Student: The target is a Corynebacterium hydrolase, or possibly one domain of it. The site of interest comprises a loop and nearby helices, and the binder is a nanobody.

Target sequence: MQILGFGAGPYKTNTYIVEHNSRAFVVDPGMHTMGRIIELSNEHGFAIEAIVLTHGHLDHTREAGDLAKRFDIPAYIHPADEFMLHTGEGGSPQSQLLFDASSMLPIKDIRHLHDGRQLKLIDLEFDVYHCPGHSPGSTVIVAEDFALTGDVLFKGSIGRSDFENSDAQAMDDSLRKLLKVLDDKLTLLPGHGPTTTMRAERKTNGFLLQLGEVI

Starting nanobody: QVQLQESGGGLVQAGGSLRLSCTTSGLRISYYNMSWFRQAPGEEREFVGAIRAFGGSTDYADSVKGRFTISRDNAKNTFYLQMNSLKTEDTAVYYCAAGWGGSGDIGGVPDYWGQGTQVTVSS

The two are predicted to dock like this:
Amino acid sequence: MQILGFGAGPYKTNTYIVEHNSRAFVVDPGMHTMGRIIELSNEHGFAIEAIVLTHGHLDHTREAGDLAKRFDIPAYIHPADEFMLHTGEGGSPQSQLLFDASSMLPIKDIRHLHDGRQLKLIDLEFDVYHCPGHSPGSTVIVAEDFALTGDVLFKGSIGRSDFENSDAQAMDDSLRKLLKVLDDKLTLLPGHGPTTTMRAERKTNGFLLQLGEVI
Amino acid sequence: QVQLQESGGGLVQAGGSLRLSCTTSGLRISYYNMSWFRQAPGEEREFVGAIRAFGGSTDYADSVKGRFTISRDNAKNTFYLQMNSLKTEDTAVYYCAAGWGGSGDIGGVPDYWGQGTQVTVSS
Repeated sequence: MQILGFGAGPYKTNTYIVEHNSRAFVVDPGMHTMGRIIELSNEHGFAIEAIVLTHGHLDHTREAGDLAKRFDIPAYIHPADEFMLHTGEGGSPQSQLLFDASSMLPIKDIRHLHDGRQLKLIDLEFDVYHCPGHSPGSTVIVAEDFALTGDVLFKGSIGRSDFENSDAQAMDDSLRKLLKVLDDKLTLLPGHGPTTTMRAERKTNGFLLQLGEVI
Repeated sequence: QVQLQESGGGLVQAGGSLRLSCTTSGLRISYYNMSWFRQAPGEEREFVGAIRAFGGSTDYADSVKGRFTISRDNAKNTFYLQMNSLKTEDTAVYYCAAGWGGSGDIGGVPDYWGQGTQVTVSS
């Protein structure tokens, strides 16, 4: 199994490709990503079978419809964020303009992520945690050695929870859950910024440390 | 919905003291760099001081150092400015502001502003 990652679009959003035995899924194909995804597919010789969306914000989803149509594949999202996939609903007018939301292609085959239910893709199984706060349908997807943390947990930071569809208390509860369920050995693959480890974030992340103080 | 509301402004004689409060809702102030700004009539809004997210380090404009003190109460979601040894040039509308503590643009333009509270220092 290998993981390819790159930042793209106005917010430098991380897109990941998870590959196993020449079969792959794409995580968070945001703006300006499709060309690079196709290029990597051809260079490495893998088949793209699915899209996984950590949450519904435009910078993570902008080209999911294009990619789904190009490869005739499903996209997975938590149902609480599905409304955001249609023309960028839930985003600000400025965000919708920046990401050209009015020209987004619909996704024909939307499938749902569920808290506590395993996701089976590319002959692998992943644990799914519903972690609302940054968005209503934010999820963290956990493999044996890594976690896709979306915009819930970053290196040295967390996702903002002060947007219209955010919930700061839900975010605190979600982060407390992650502190209990994420193993220290996990490499964290966030939606923005560099990779990190759960061990490092537990020791040094100011937001997580403040949660420990308040309990 | 995020709201910042200043209180504690008023009229005070030169040499006096005043304490401003900023009550916040819809955000957790410990996650934000919290700032005070002021604006006198006909002038640009000027930085007064800030307290950083987390460790609580403070920074002040040279014009107020040693006279003004910033503090916060995270449990009450409230941010304070203690103003001592007030001068007539401290007369202004005072604004509290909040900037996301996790952004790469630390000390940059705040995300949220209060409506302001008038401080008038008479001679």

Tutor: Every structure and binding effect here comes from computation, not measurement. Residues are numbered sequentially along each chain, without an antibody scheme. The starting nanobody has no reliably predicted pose. It is our first incumbent, the design each candidate is built from and compared with.

Student: Does changing the binder's Arg28 to Asn, Phe54 to Ser and Trp100 to Tyr make it less effective at binding?

Tutor: Yes, it is predicted to be less effective. CDR1 loses a charge, CDR2 loses a ring and CDR3 gets a smaller aromatic. Neither design is placed reliably, so contacts cannot explain the result.

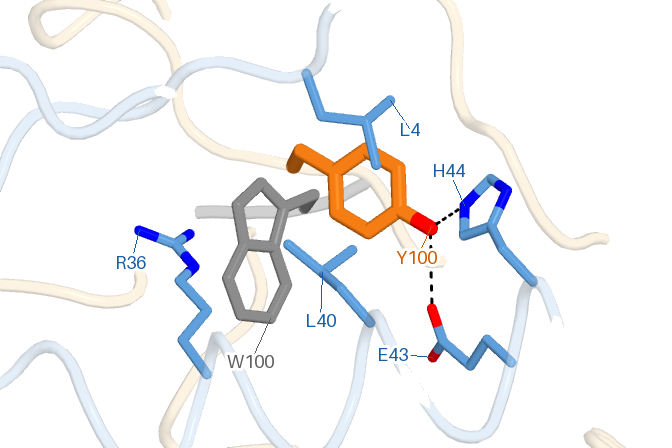
Binder Trp100 to Tyr near target Leu4, Arg36 and Leu40, with the old binder laid onto the new pose (old side chain gray, new orange, target residues blue). These views use one predicted model apiece and draw its polar contacts as dashes; the text counts only contacts that most of the models share.

Student: Is complex formation favoured or disfavoured by Arg28 to Lys with Gly102 to Ser?

Tutor: Disfavoured, in the model. Lysine keeps the CDR1 charge and serine adds a hydroxyl to CDR3, but no dependable pose emerges.

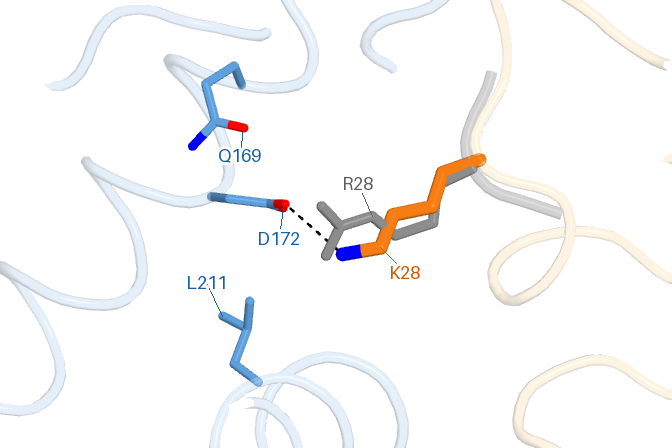
Binder Arg28 to Lys, with target Gln169, Asp172 and Leu211.

Student: With Ser30 to His, Phe54 to Ser and Gly102 to Trp, would the binder lose grip?

Tutor: Yes, its grip is expected to loosen. Rings appear in CDR1 and CDR3 while one leaves CDR2, and the placement stays too uncertain to interpret.

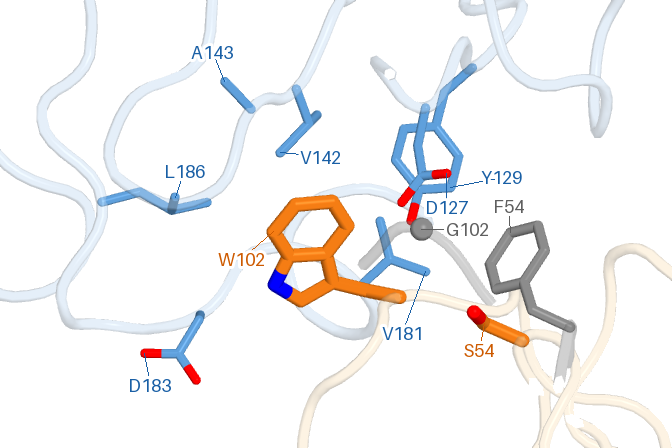
Binder Gly102 to Trp and Phe54 to Ser near target Tyr129, Val142 and Asp183, with the old binder laid onto the new pose.

Student: Would Arg28 to Tyr with Trp100 to Glu outcompete the incumbent?

Tutor: No, the prediction is that it would lose. Both substitutions shift the binder's charge in the negative direction, but without a settled pose the cause is unclear.

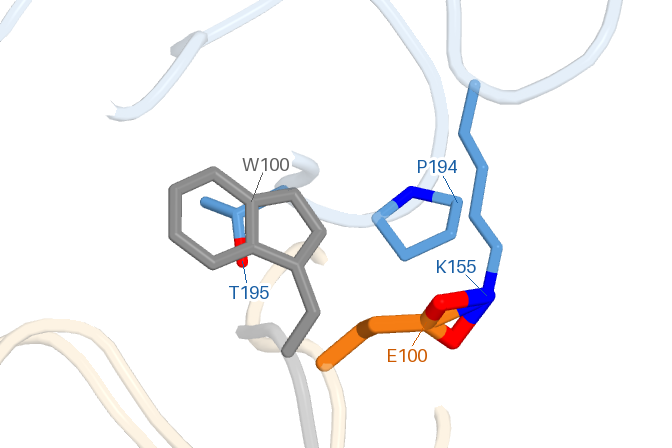
Binder Trp100 to Glu near target Lys155, Pro194 and Thr195, with the old binder laid onto the new pose.

Student: Do Ser30 to Arg, Gly102 to Thr and Asp111 to Glu render the binder less effective?

Tutor: Yes, computed binding is poorer. CDR1 gains a positive charge, and CDR3 a branched side chain and a longer acid. There are still no trustworthy contacts to consult.

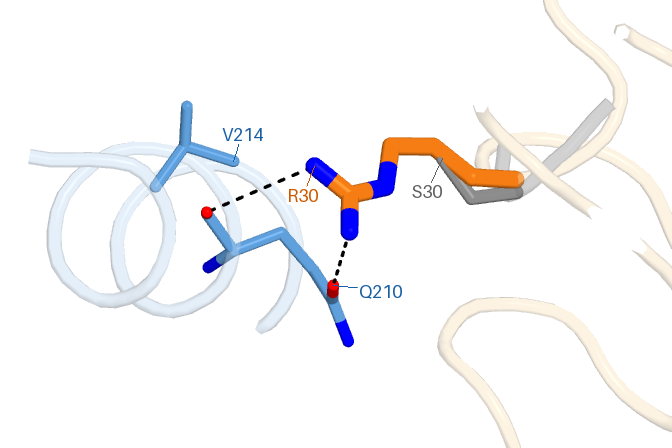
Binder Ser30 to Arg, with target Gln210 and Val214.

Student: Do Arg28 to Ser, Gly101 to Leu and Tyr112 to Lys favour or disfavour the complex?

Tutor: They are predicted to disfavour it. A positive charge effectively moves from CDR1 to CDR3, which also loses a glycine and a ring. The pose remains unresolved, and the starting design remains the incumbent.

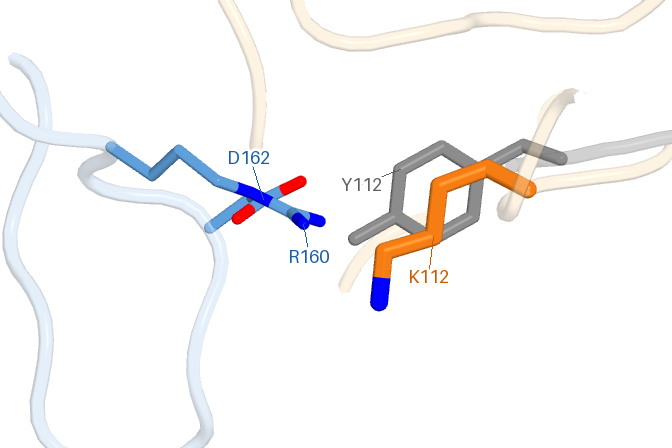
Binder Tyr112 to Lys, with target Arg160 and Asp162.

Student: If Gly102 to Asp were made alone, would the binder lose grip?

Tutor: No, its modelled grip tightens, and this candidate becomes the incumbent. A credible pose now appears, with Asp102 in CDR3 resting against target Ser157 and hydrogen bonding to it. A carboxylate is a good hydrogen bond acceptor, so it may anchor CDR3 to the target's loop. Serine and threonine can also hydrogen bond, but like tryptophan they came with other substitutions, which obscures the comparison.

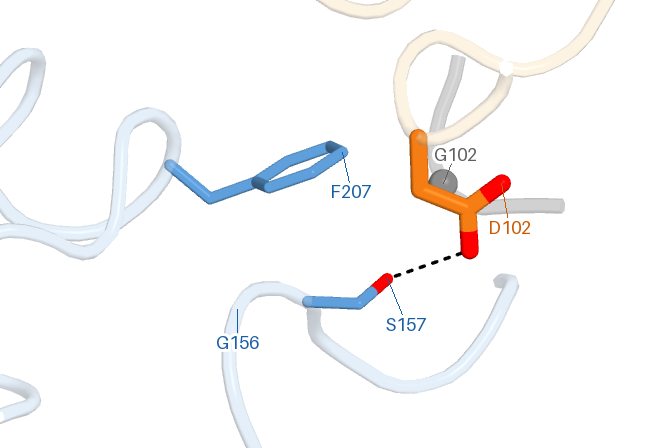
Binder Gly102 to Asp, with target Gly156, Ser157 and Phe207.

Student: Would Tyr32 to Phe outcompete this incumbent?

Tutor: No, it is predicted to lose by a wide margin. Tyr32 in CDR1 hydrogen bonds to target Asp162. Phenylalanine lacks the hydroxyl, and the pose becomes uncertain, suggesting that the bond matters in this particular sequence.

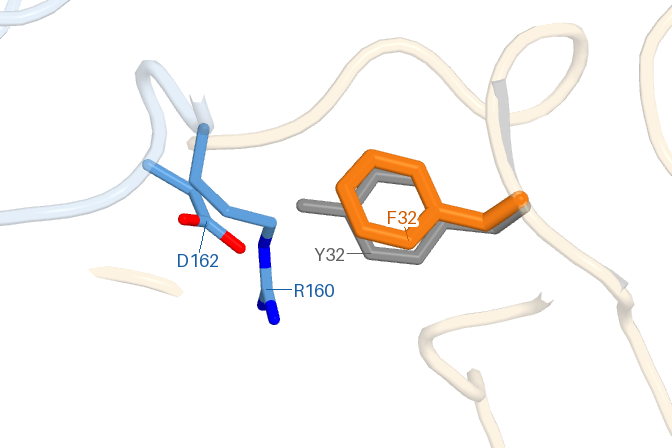
Binder Tyr32 to Phe, laid onto the earlier pose, with target Arg160 and Asp162.

Student: Do Asp102 to Val, Asp111 to Gln and Tyr112 to Gln make binding less effective?

Tutor: Yes, far less effective in the prediction. In the incumbent's CDR3, Asp102 bonds to target Ser157, Asp111 forms a salt bridge with target Arg160, and Tyr112 touches and hydrogen bonds to target Asp162. The candidate cannot be placed reliably. Removing two acids and a phenol probably dismantles this polar network, though their shares cannot be separated.

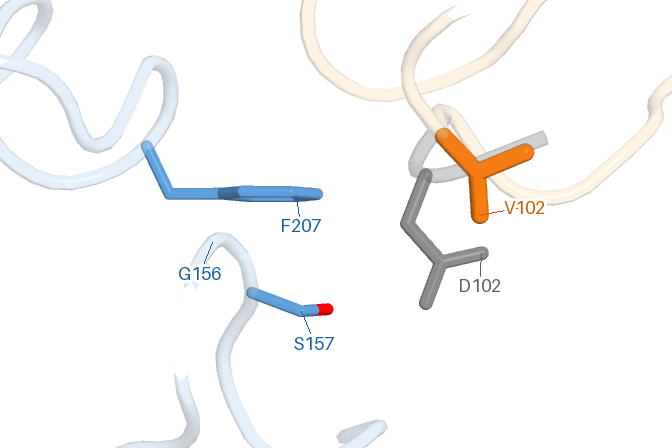
Binder Asp102 to Val, laid onto the earlier pose, with target Gly156, Ser157 and Phe207.

Student: Is the complex favoured or disfavoured by Tyr31 to Asn, Tyr32 to Phe and Gly99 to Ile?

Tutor: Strongly favoured, as computed, and all three carry forward. In CDR1, Tyr31 lies against target Ile158 and Phe207 and hydrogen bonds to target Asp172. The smaller Asn31 still meets Phe207 but bonds to target Gln210. Phe32 rests against target Asp162 without the former hydrogen bond. Position 99 in CDR3 makes no lasting contact before or after.

Student: How does that fit with Tyr32 to Phe on its own?

Tutor: Its effect seems to depend on context. Asn31 might reseat CDR1, or Ile99 might stiffen CDR3, making the hydroxyl dispensable. No single substitution can take the credit.

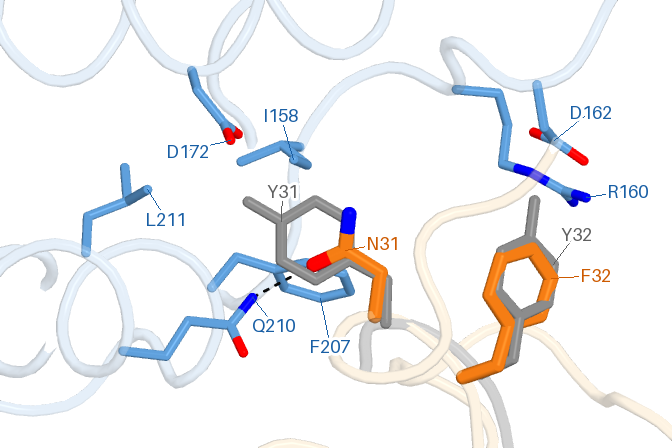
Binder Tyr31 to Asn and Tyr32 to Phe, with target Ile158, Asp162, Asp172, Phe207 and Gln210.

Student: Would the binder lose grip with Arg28 to Val, Asp102 to Leu and Asp111 to Thr?

Tutor: Yes, its predicted grip loosens greatly. The incumbent's Arg28 and Asp111 form salt bridges with target Asp172 and Arg160 respectively, while its Asp102 bonds to target Ser157 and touches target Phe207. Neutral replacements cannot preserve the charge pairs, and leucine's side chain cannot hydrogen bond, which may be why no convincing pose remains.

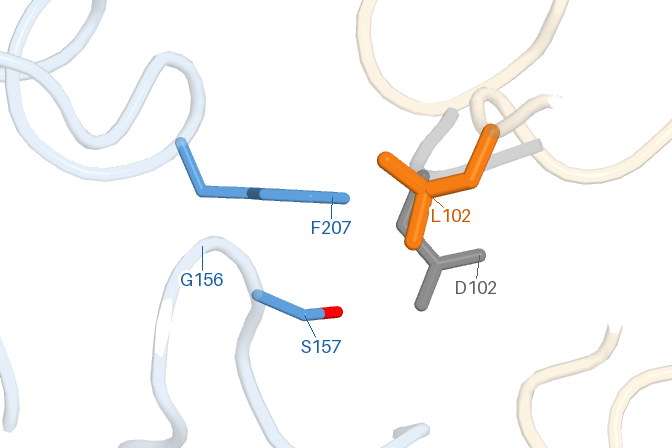
Binder Asp102 to Leu, laid onto the earlier pose, with target Gly156, Ser157 and Phe207.

Student: Would Asp111 to Ile with Tyr112 to Lys outcompete the incumbent?

Tutor: No, the model has it losing heavily. Ile111 lies against target Arg160 and Asp162, but the salt bridge to Arg160 is gone. Tyr112's hydrogen bond to Asp162 also goes, and Lys112 finds no steady partner despite its complementary charge. This charged loop seems to need well-placed polar groups more than hydrophobic contact.

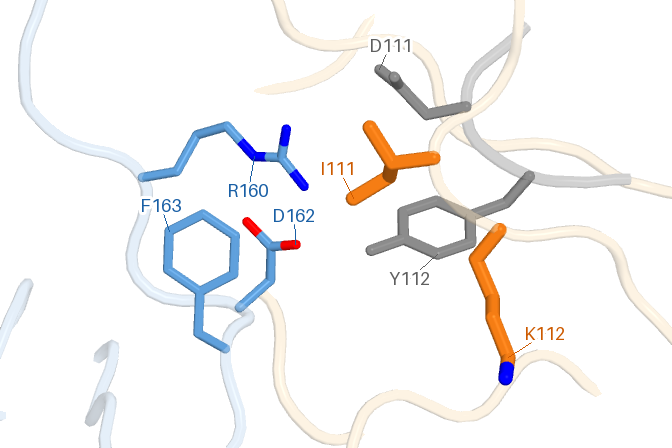
Binder Asp111 to Ile and Tyr112 to Lys, with target Arg160, Asp162 and Phe163.

Student: Do Ile29 to Leu and Gly104 to Thr render the binder less effective?

Tutor: No, it is predicted to be more effective, and both join the incumbent. Neither position 29 in CDR1 nor 104 in CDR3 consistently touches the target, before or after. However, the backbone of binder Ser30 gains a hydrogen bond to target Gln210, so the pair may act indirectly through loop shape.

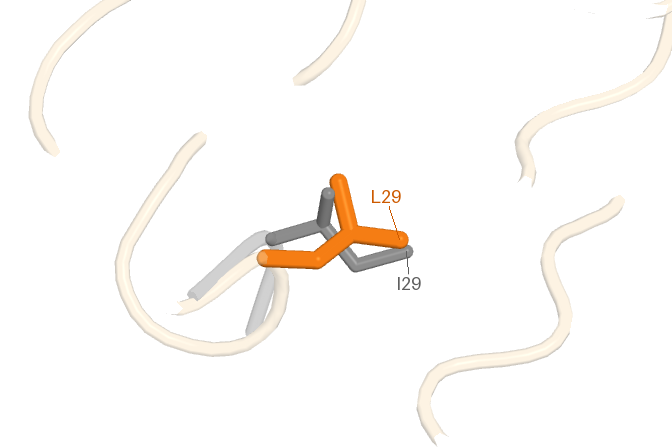
Binder Ile29 to Leu, with no target residue near enough to draw.

Student: Is complex formation favoured or disfavoured by Ser30 to Arg?

Tutor: Neither; predicted formation is about the same, so the incumbent stays. Arg30 keeps the backbone bond to target Gln210, leans against that residue and adds a salt bridge to target Asp172, but it also approaches the positive target Arg176. Meanwhile, binder Arg28 trades its packing against Asp172 for contact with target Ala168 and a hydrogen bond to target Gln169. Gains and costs plausibly cancel.

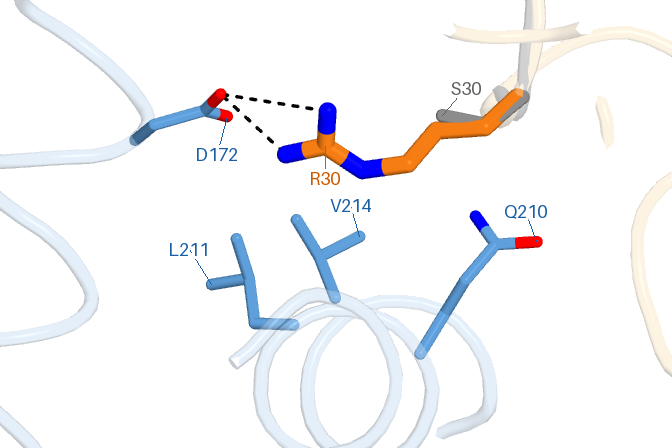
Binder Ser30 to Arg, with target Asp172, Gln210, Leu211 and Val214.

Student: If Gly101 to Pro were made, would the binder lose grip?

Tutor: Yes, its grip is expected to loosen sharply. Either residue only grazes target Phe207, but with proline, binder Trp100 and Asp102 lose their hydrogen bonds to target Ser157, and binder Ser30 loses its bond to target Gln210. Proline restricts the backbone and probably bends CDR3 out of its binding shape.

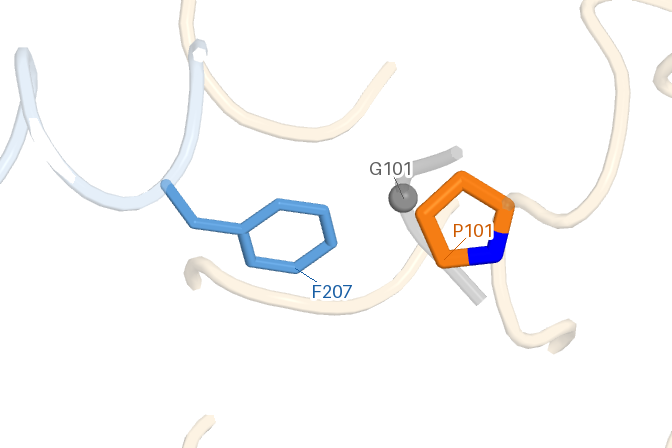
Binder Gly101 to Pro, with target Phe207.

Student: Which design is best overall?

Tutor: The one carrying Ile29 to Leu, Tyr31 to Asn, Tyr32 to Phe, Gly99 to Ile, Gly102 to Asp and Gly104 to Thr. It is predicted to bind far better than the start, with moderate confidence in its interface.

Final sequence: QVQLQESGGGLVQAGGSLRLSCTTSGLRLSNFNMSWFRQAPGEEREFVGAIRAFGGSTDYADSVKGRFTISRDNAKNTFYLQMNSLKTEDTAVYYCAAIWGDSTDIGGVPDYWGQGTQVTVSS

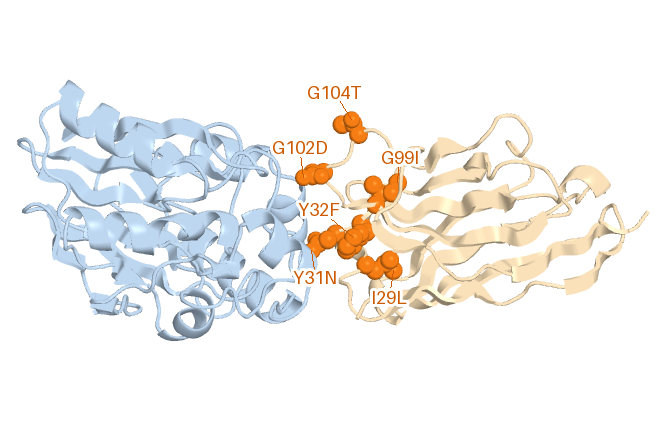
The whole final complex, with the target pale blue, the binder pale orange and side chains that differ from the start as orange spheres.

Student: So what does this target want from a binder?

Tutor: The predictions favour polar partners in CDR3 for the target's loop: Asp102 for Ser157, Asp111 for Arg160 and Tyr112 for Asp162. Binder Trp100 also bonds to Ser157 and lies against target Ile158, Arg160 and Phe207, while binder Phe32 rests on Asp162.

Along the target's helices, they favour a positive Arg28 opposite Asp172, a small polar Asn31 and the Ser30 backbone bonding to Gln210, and an aromatic Phe54 against Gly206, Phe207 and Gln210. Most of these roles are inferred from contacts and combined substitutions; only Asp102 shows a gain in isolation.

The predictions argue against proline at binder position 101, against stripping CDR3 of its acids, and against removing the Tyr32 hydroxyl without the accompanying substitutions at 31 and 99. They favour keeping Leu29 and Thr104 together, and show no clear benefit from an extra positive charge at position 30.